User: This site on a bacterial nucleotidyltransferase domain-containing protein mixes greasy side chains with acidic and basic ones. How does a nanobody cover the first kind while accommodating the charges?

Target: MGDDVVIVRKDAAHTLDELARLAAPSLEQAGALRAVAFGSWARGEADGYSDLDLAVVLPTDLPMLERGSLLRNLVESLPVAVDLLVYTPEEFDRGMQRGYGVFEALVREGVTIYQRRSD

Starting nanobody: QLQLVESGGGLVQPGGSLRLSCEASGFTVITYIMYWYRQAPGKQRELVAFILRQGITDYADSVKGRFTISRDNAKNTVYLQMNSLRPEDTAIYYCVTIVFSGREEITYWGKGTPVTVSS

Modelled complex:
Amino acid sequence: MGDDVVIVRKDAAHTLDELARLAAPSLEQAGALRAVAFGSWARGEADGYSDLDLAVVLPTDLPMLERGSLLRNLVESLPVAVDLLVYTPEEFDRGMQRGYGVFEALVREGVTIYQRRSD
Amino acid sequence: QLQLVESGGGLVQPGGSLRLSCEASGFTVITYIMYWYRQAPGKQRELVAFILRQGITDYADSVKGRFTISRDNAKNTVYLQMNSLRPEDTAIYYCVTIVFSGREEITYWGKGTPVTVSS
């Protein structure tokens, strides 16, 4: 008769479009070329506990573990926790071509939330 | 306060397997992206694998298909299952995470666990 499982839910307080608008100034200031959401936010399945999974394409000579410093303002400006991955354009192009791991998710469900204009 | 302790390294023959463990204290492993890095003698440290907060994983090309990163939240532990080991996998393996504290970004490295793949 009844369900013994109690599910605690918290609906998302934001939309991906709102997060995109909030992220854009920091992405622009940092020199990002592109930012692509994936995971639950990209699938429309995010709830109030969901982290934003975000791949950012940004030219840099920094090693991967140090790149988060380039986007500190972005992380601070967003009202949700962010799983941030920063790729150089070369790394991103290679990853999209091969399509494994994170790039499998990006190919399957990625949603571009920022694209630098080339004008 | 934050500590990462690797274990499970050792001497193994080519084609063998090892399972590395990284036990975290001072934080919960689901809170941050967890990475495995390695450093062979005379070489730069290189990314091996990582697992996002939501559980998506990725790998360096050189280990893809042979290594698996996983996480046990109840034991607060991240694992690296290494199969089909080759002599070129010989290295010190490090568990790594990046923690944001206010505006600071701090990278924490474990002490490392040595792996030797040799006849």

Advisor: At the start, its CDR2 lies against target F38, L85 and V102 and reaches several aspartates, while CDR1, CDR3 and framework residues surround target L65. Numbering is sequential along each chain, with no antibody scheme. All structures here, and all verdicts on binding, are computed rather than measured.

User: Taking the start as the running best, would you classify binding after L52G as increased, decreased or unchanged?

Advisor: Greatly decreased, by prediction. Binder L52, in CDR2, rests against target F38 and L85. With glycine there, no reliable complex emerges, plausibly because removing the side chain leaves that hydrophobic patch uncovered.

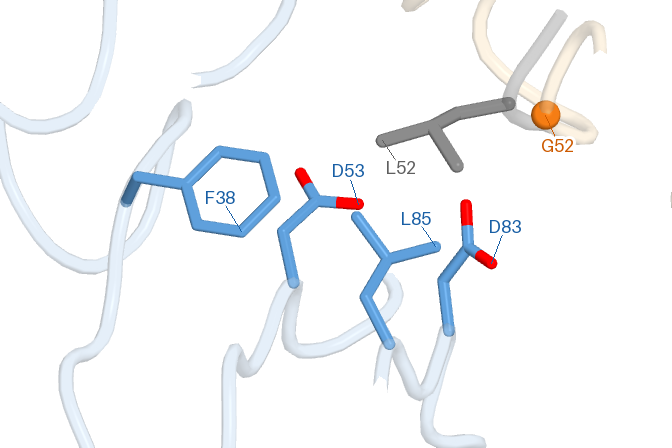
L52G, with the old side chain in gray, the new residue in orange, and target F38, D53, D83 and L85 in blue. Here and below, any dashes link polar atoms that lie close in one sampled model; only those that persist from model to model count as bonds in the text.

User: If the running best acquires T107R, which way does binding move?

Advisor: Probably nowhere; the prediction stays flat. In CDR3, threonine only grazes target L65, whereas arginine lies against it. Meanwhile, binder F50 loses contact with target M64, and binder D58 with target G101, which may cancel any benefit.

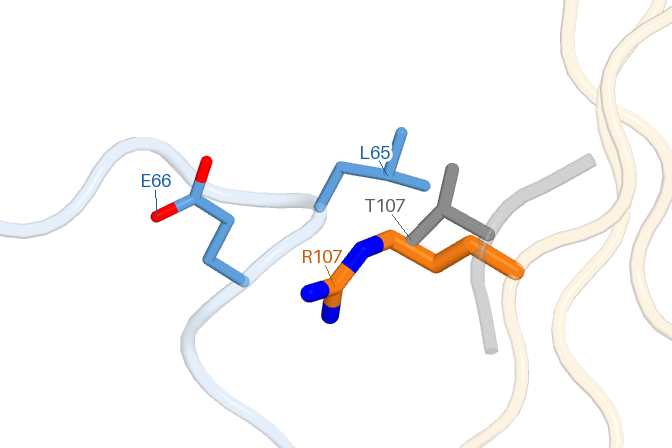
T107R beside target L65 and E66.

User: If D58Q is the only difference from the running best, does binding remain the same?

Advisor: No, it is predicted to rise greatly, and this variant becomes the running best. Both residues hydrogen-bond to the backbone of target V102, but packing at this CDR2 position shifts from target G101 and V102 to Y100 and F103. Binder I56 picks up target G101, and binder Y59 and D61 gain hydrogen bonds to target Y100, the former through its backbone. A longer, neutral side chain may suit this aromatic surface better than a carboxylate, which is costly to strip of water.

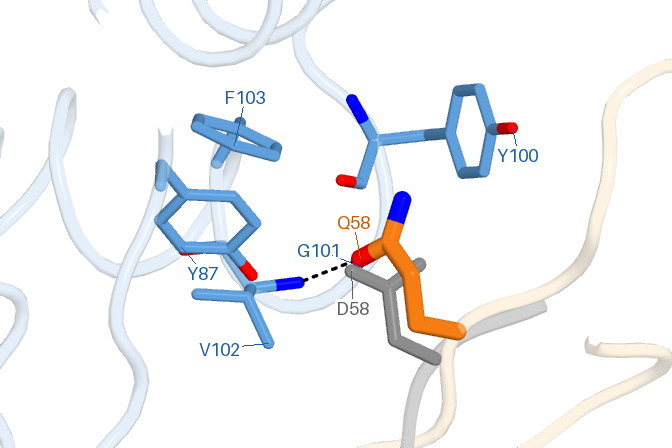
D58Q with target Y87, Y100, G101, V102 and F103.

User: Should I expect R103G to leave binding intact, or change it?

Advisor: Expect it to stay intact. Binder R103, in CDR3, contacts target R72 and E76 and makes a backbone hydrogen bond to that arginine. Glycine hardly reaches either, so those contacts seem to contribute little. The running best still carries D58Q alone.

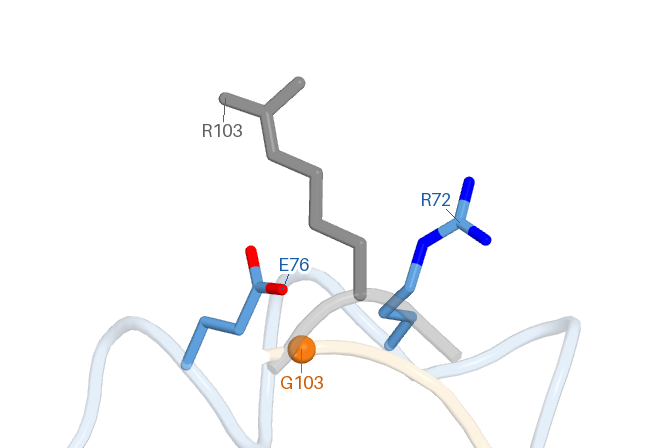
R103G near target R72 and E76.

User: What's the likely effect of L52F?

Advisor: A large predicted loss. Leucine's fit against target F38 and L85 gives way to a complex that cannot be modelled with confidence. Phenylalanine is also hydrophobic, so the trouble is probably its size or shape.

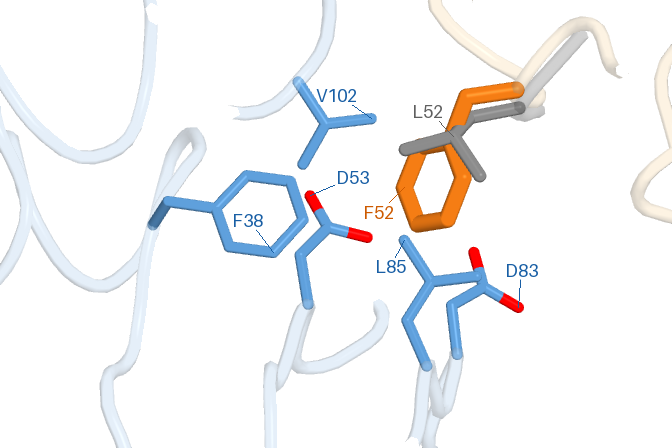
L52F among target F38, D53, D83, L85 and V102.

User: How would you classify binding with R53N+G102R: increased, decreased or unchanged?

Advisor: Essentially unchanged in the prediction, so neither is kept. Binder R53, in CDR2, lies against target D51 and D83, forming a salt bridge with D51; asparagine hydrogen-bonds to both, perhaps a fair exchange. Binder position 102, in CDR3, only brushes target E76 either way. Binder I33 gains contact with target L85, while binder I56 loses target G101.

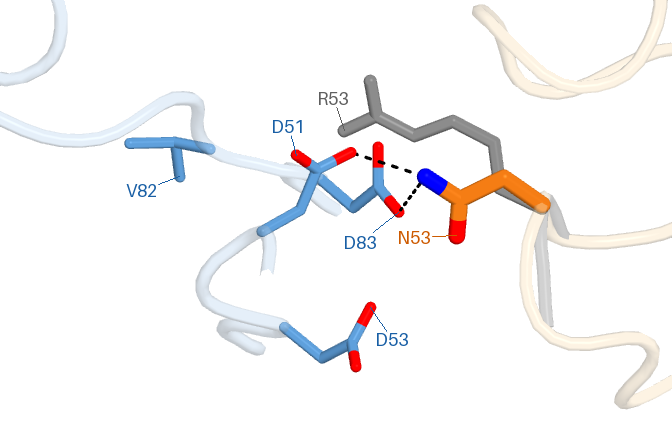
R53N with target D51, D53, V82 and D83.

User: Suppose the running best takes on I56K+R103Y. Where does binding go?

Advisor: Steeply downward, the prediction says. Binder I56, in CDR2, covers target F38, G101 and V102, and binder R103 meets target R72 and E76; the variant has no dependable placement. Putting a charge on the hydrophobic patch is the likelier cause, although tyrosine's share is not isolated.

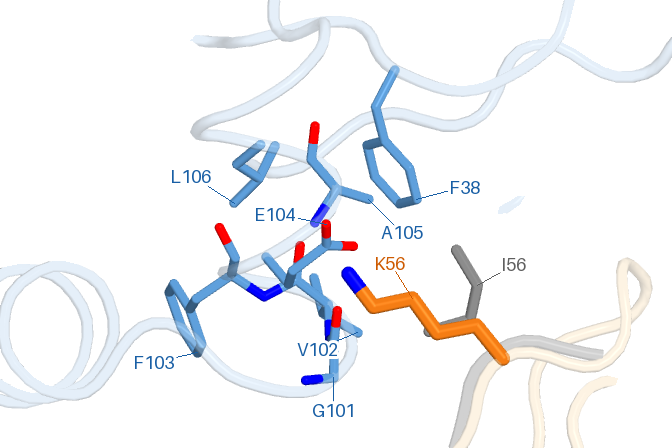
I56K, overlaid on the earlier design's pose, near target F38, G101, V102 and F103.

User: With G102T+T107I as the only difference, does binding stay the same?

Advisor: No, computed binding increases, and both join D58Q in the running best. Binder I107 settles against target L65, which threonine only skims. Binder T102 lightly touches target R72 and E76, much as glycine does E76. Better hydrophobic cover of L65 is a reasonable explanation, but neither substitution is assessed alone.

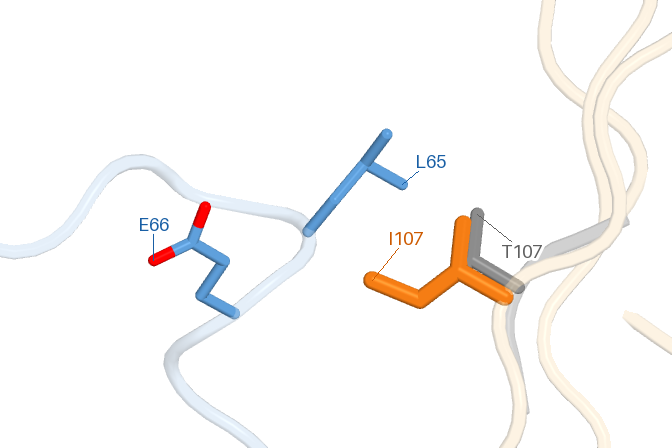
T107I beside target L65 and E66.

User: Should E105A preserve binding or alter it?

Advisor: Preserve it, according to the prediction. Binder E105, in CDR3, lies on target G68 and S69 and hydrogen-bonds to the S69 backbone. Alanine keeps only faint contact with these and target R72. Perhaps in compensation, binder I33 gains target D83 and L85, and binder F100 gains target V75. The running best keeps glutamate.

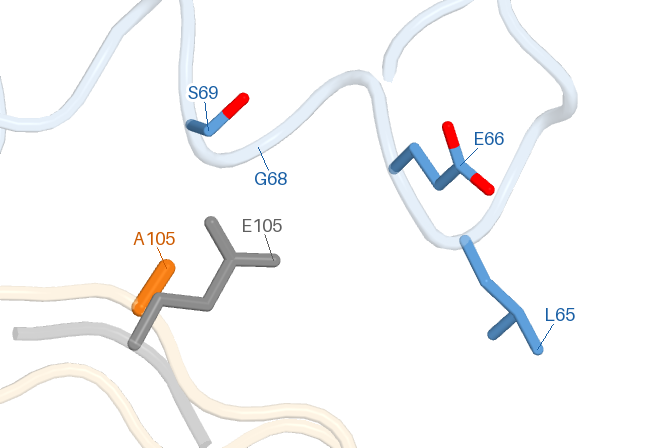
E105A with target L65, E66, G68 and S69.

User: What is F50S likely to do?

Advisor: Cause a large loss in modelled binding. Binder F50, in CDR2, spans target M64, L85 and V102. With serine, the nanobody finds no convincing position, presumably because a small polar group cannot bridge these nonpolar side chains.

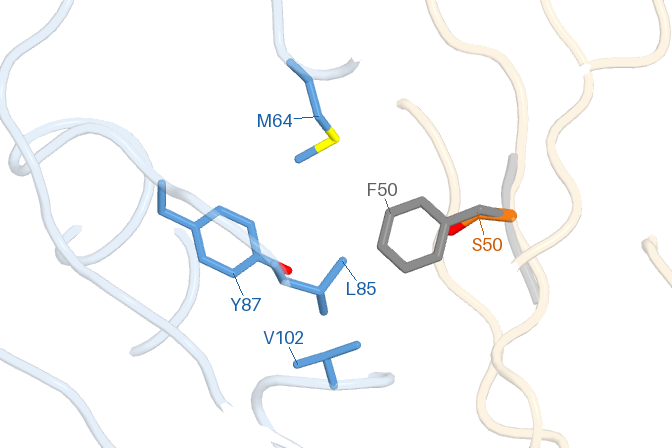
F50S, overlaid on the earlier design's pose, with target M64, L85, Y87 and V102.

User: Is binding increased, decreased or unchanged by I30S+Q54R?

Advisor: Decreased, as computed. Binder position 30, in CDR1, makes no consistent target contact before or after. In CDR2, binder Q54 hydrogen-bonds to target D53; arginine forms a salt bridge there but also approaches target R43. Repulsion may offset the attraction, though an indirect effect of I30S remains possible.

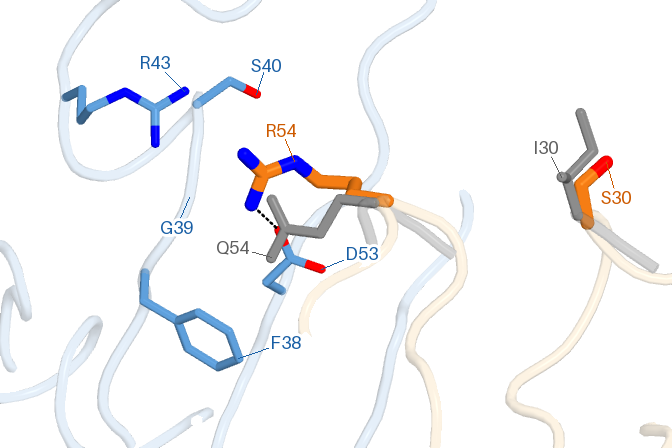
I30S+Q54R, with target F38, G39, S40, R43 and D53.

User: If the running best acquires Q54F+T102Y, which direction does binding take?

Advisor: Sharply downward, by prediction. Binder F54 loses glutamine's hydrogen bond to target D53 and scarcely reaches that residue or target D83. Binder Y102, like threonine, only grazes target E76. Giving up a polar partner for the aspartate without gaining real packing could explain this, but the two effects are not separated.

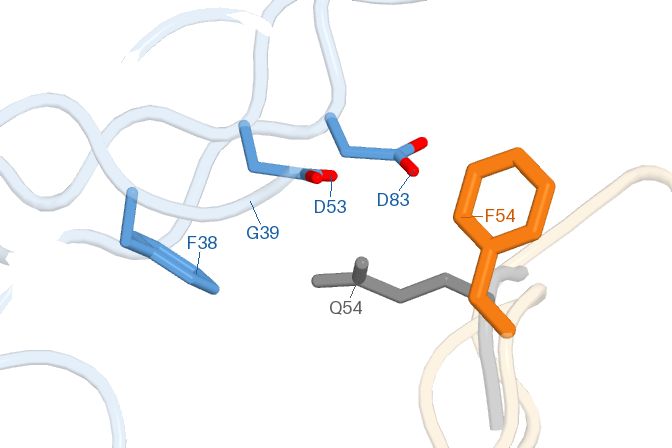
Q54F near target F38, G39, D53 and D83.

User: Does binding hold steady if Q54R+T102K is the sole difference?

Advisor: No, it is expected to fall. Binder R54 again replaces the hydrogen bond to target D53 with a salt bridge, and binder K102 makes fuller contact with target E76 than threonine does. These contacts look favorable and do not explain the loss. Still, every variant replacing Q54 fares worse, suggesting that glutamine suits the position.

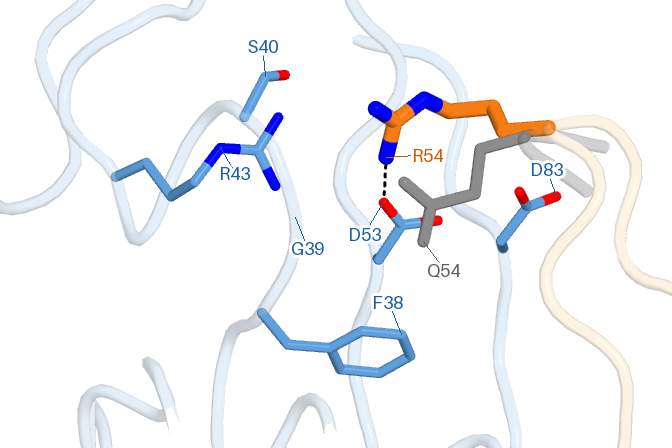
Q54R among target F38, R43, D53 and D83.

User: Should I expect F50A to leave binding as it is?

Advisor: Expect a change, much for the worse. The ring that covers target M64, L85 and V102 is gone, and no trustworthy complex results. Since nonpolar alanine fares like serine, lost bulk is probably the shared problem.

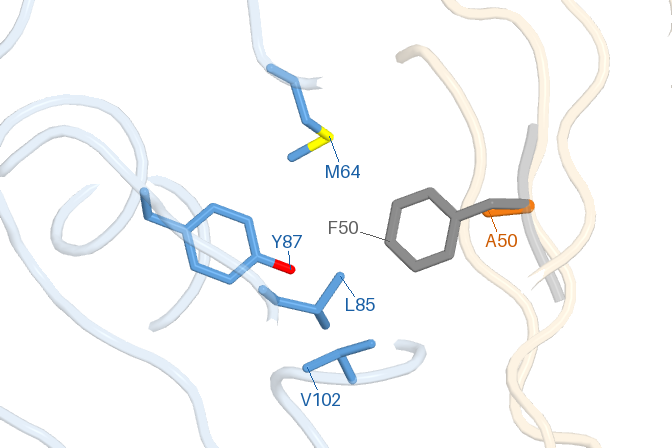
F50A, overlaid on the earlier design's pose, beside target M64, L85, Y87 and V102.

User: What's the likely effect of R103G on the present running best?

Advisor: No real change is predicted, so arginine stays. Here binder R103 only skims target R72 and E76. Glycine makes a backbone hydrogen bond to target R72, while binder F100 loses target G68. The arginine side chain again appears dispensable.

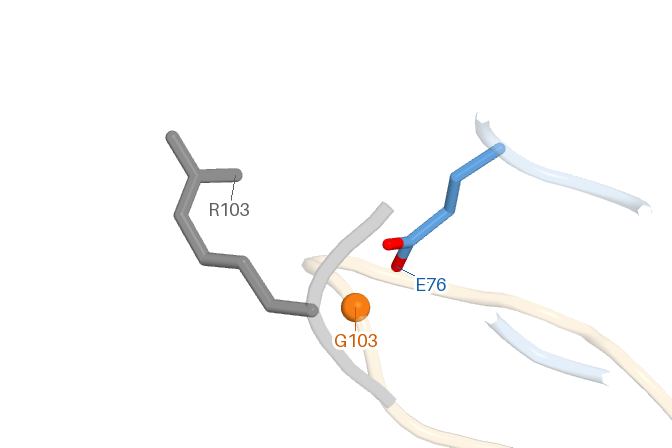
R103G near target E76.

User: How do you classify binding with E105F: increased, decreased or unchanged?

Advisor: Increased in the prediction, making this the running best. Phenylalanine gives up glutamate's hydrogen bond to the target S69 backbone, but keeps contact with target G68 and S69 and adds E66. Binder I33 also gains target D83, and binder F100 gains target V75. Those two gains appear with alanine too, without benefit, so the ring's broad contact with the helix is the likelier reason.

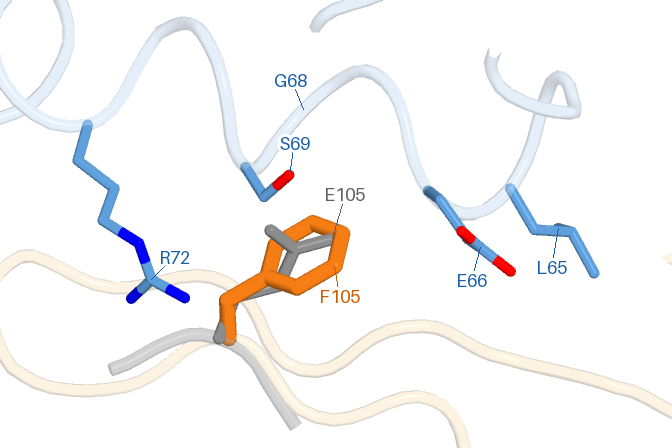
E105F with target L65, E66, G68, S69 and R72.

User: Supposing the running best picks up L52D, which way does binding move?

Advisor: Far downward, as modelled. Leucine covers target F38 and L85, whereas aspartate barely reaches F38. Binder Q58 gains contact with target F103, evidently too little compensation. A short, charged side chain seems a poor match for this greasy patch.

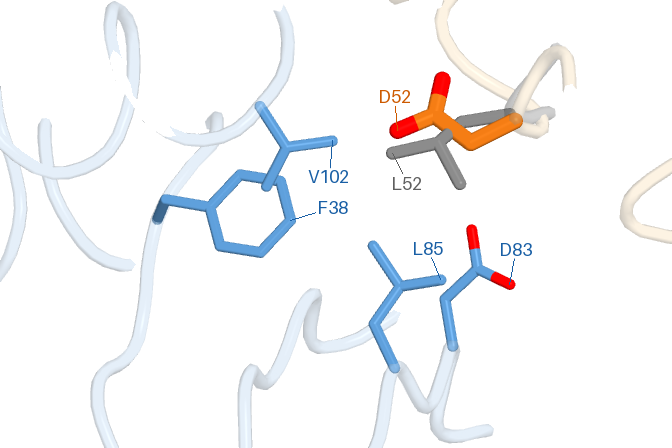
L52D among target F38, D83, L85 and V102.

User: Which variant ranks best overall?

Advisor: The one carrying D58Q+G102T+E105F+T107I. Its interface is confidently modelled, and its predicted binding is far better than the start's.

Its sequence: QLQLVESGGGLVQPGGSLRLSCEASGFTVITYIMYWYRQAPGKQRELVAFILRQGITQYADSVKGRFTISRDNAKNTVYLQMNSLRPEDTAIYYCVTIVFSTREFIIYWGKGTPVTVSS

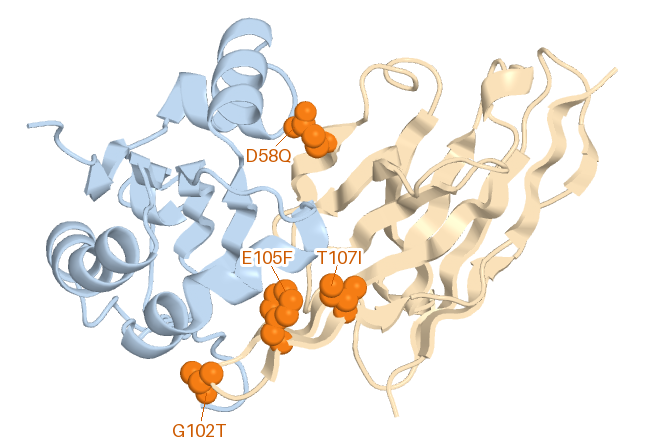
The whole final complex, with the target pale blue, the binder pale orange, and side chains that differ from the start as orange spheres.

User: What does this target want from a binder?

Advisor: The predictions favor a closely fitted hydrophobic CDR2 over target F38, M64, L85 and V102. On the binder, that means a large ring at 50, leucine at 52 and probably isoleucine at 56. Beside these, they favor neutral hydrogen-bonding side chains: glutamine at binder 58 for the target V102 backbone and, less certainly, glutamine at binder 54 for target D53.

They also favor nonpolar cover for the target helix around L65. Binder Y35, Y37, V96, I98, I107 and W109 surround that leucine, and binder F105 extends the cover alongside it. Binder 103 tolerates losing its side chain, and binder 53 appears to accept asparagine.

The predictions argue against shrinking binder 50, or making binder 52 tiny, bulkier or charged. On evidence from paired substitutions only, they also discourage lysine at binder 56 and arginine or phenylalanine at binder 54, even where a new salt bridge is on offer.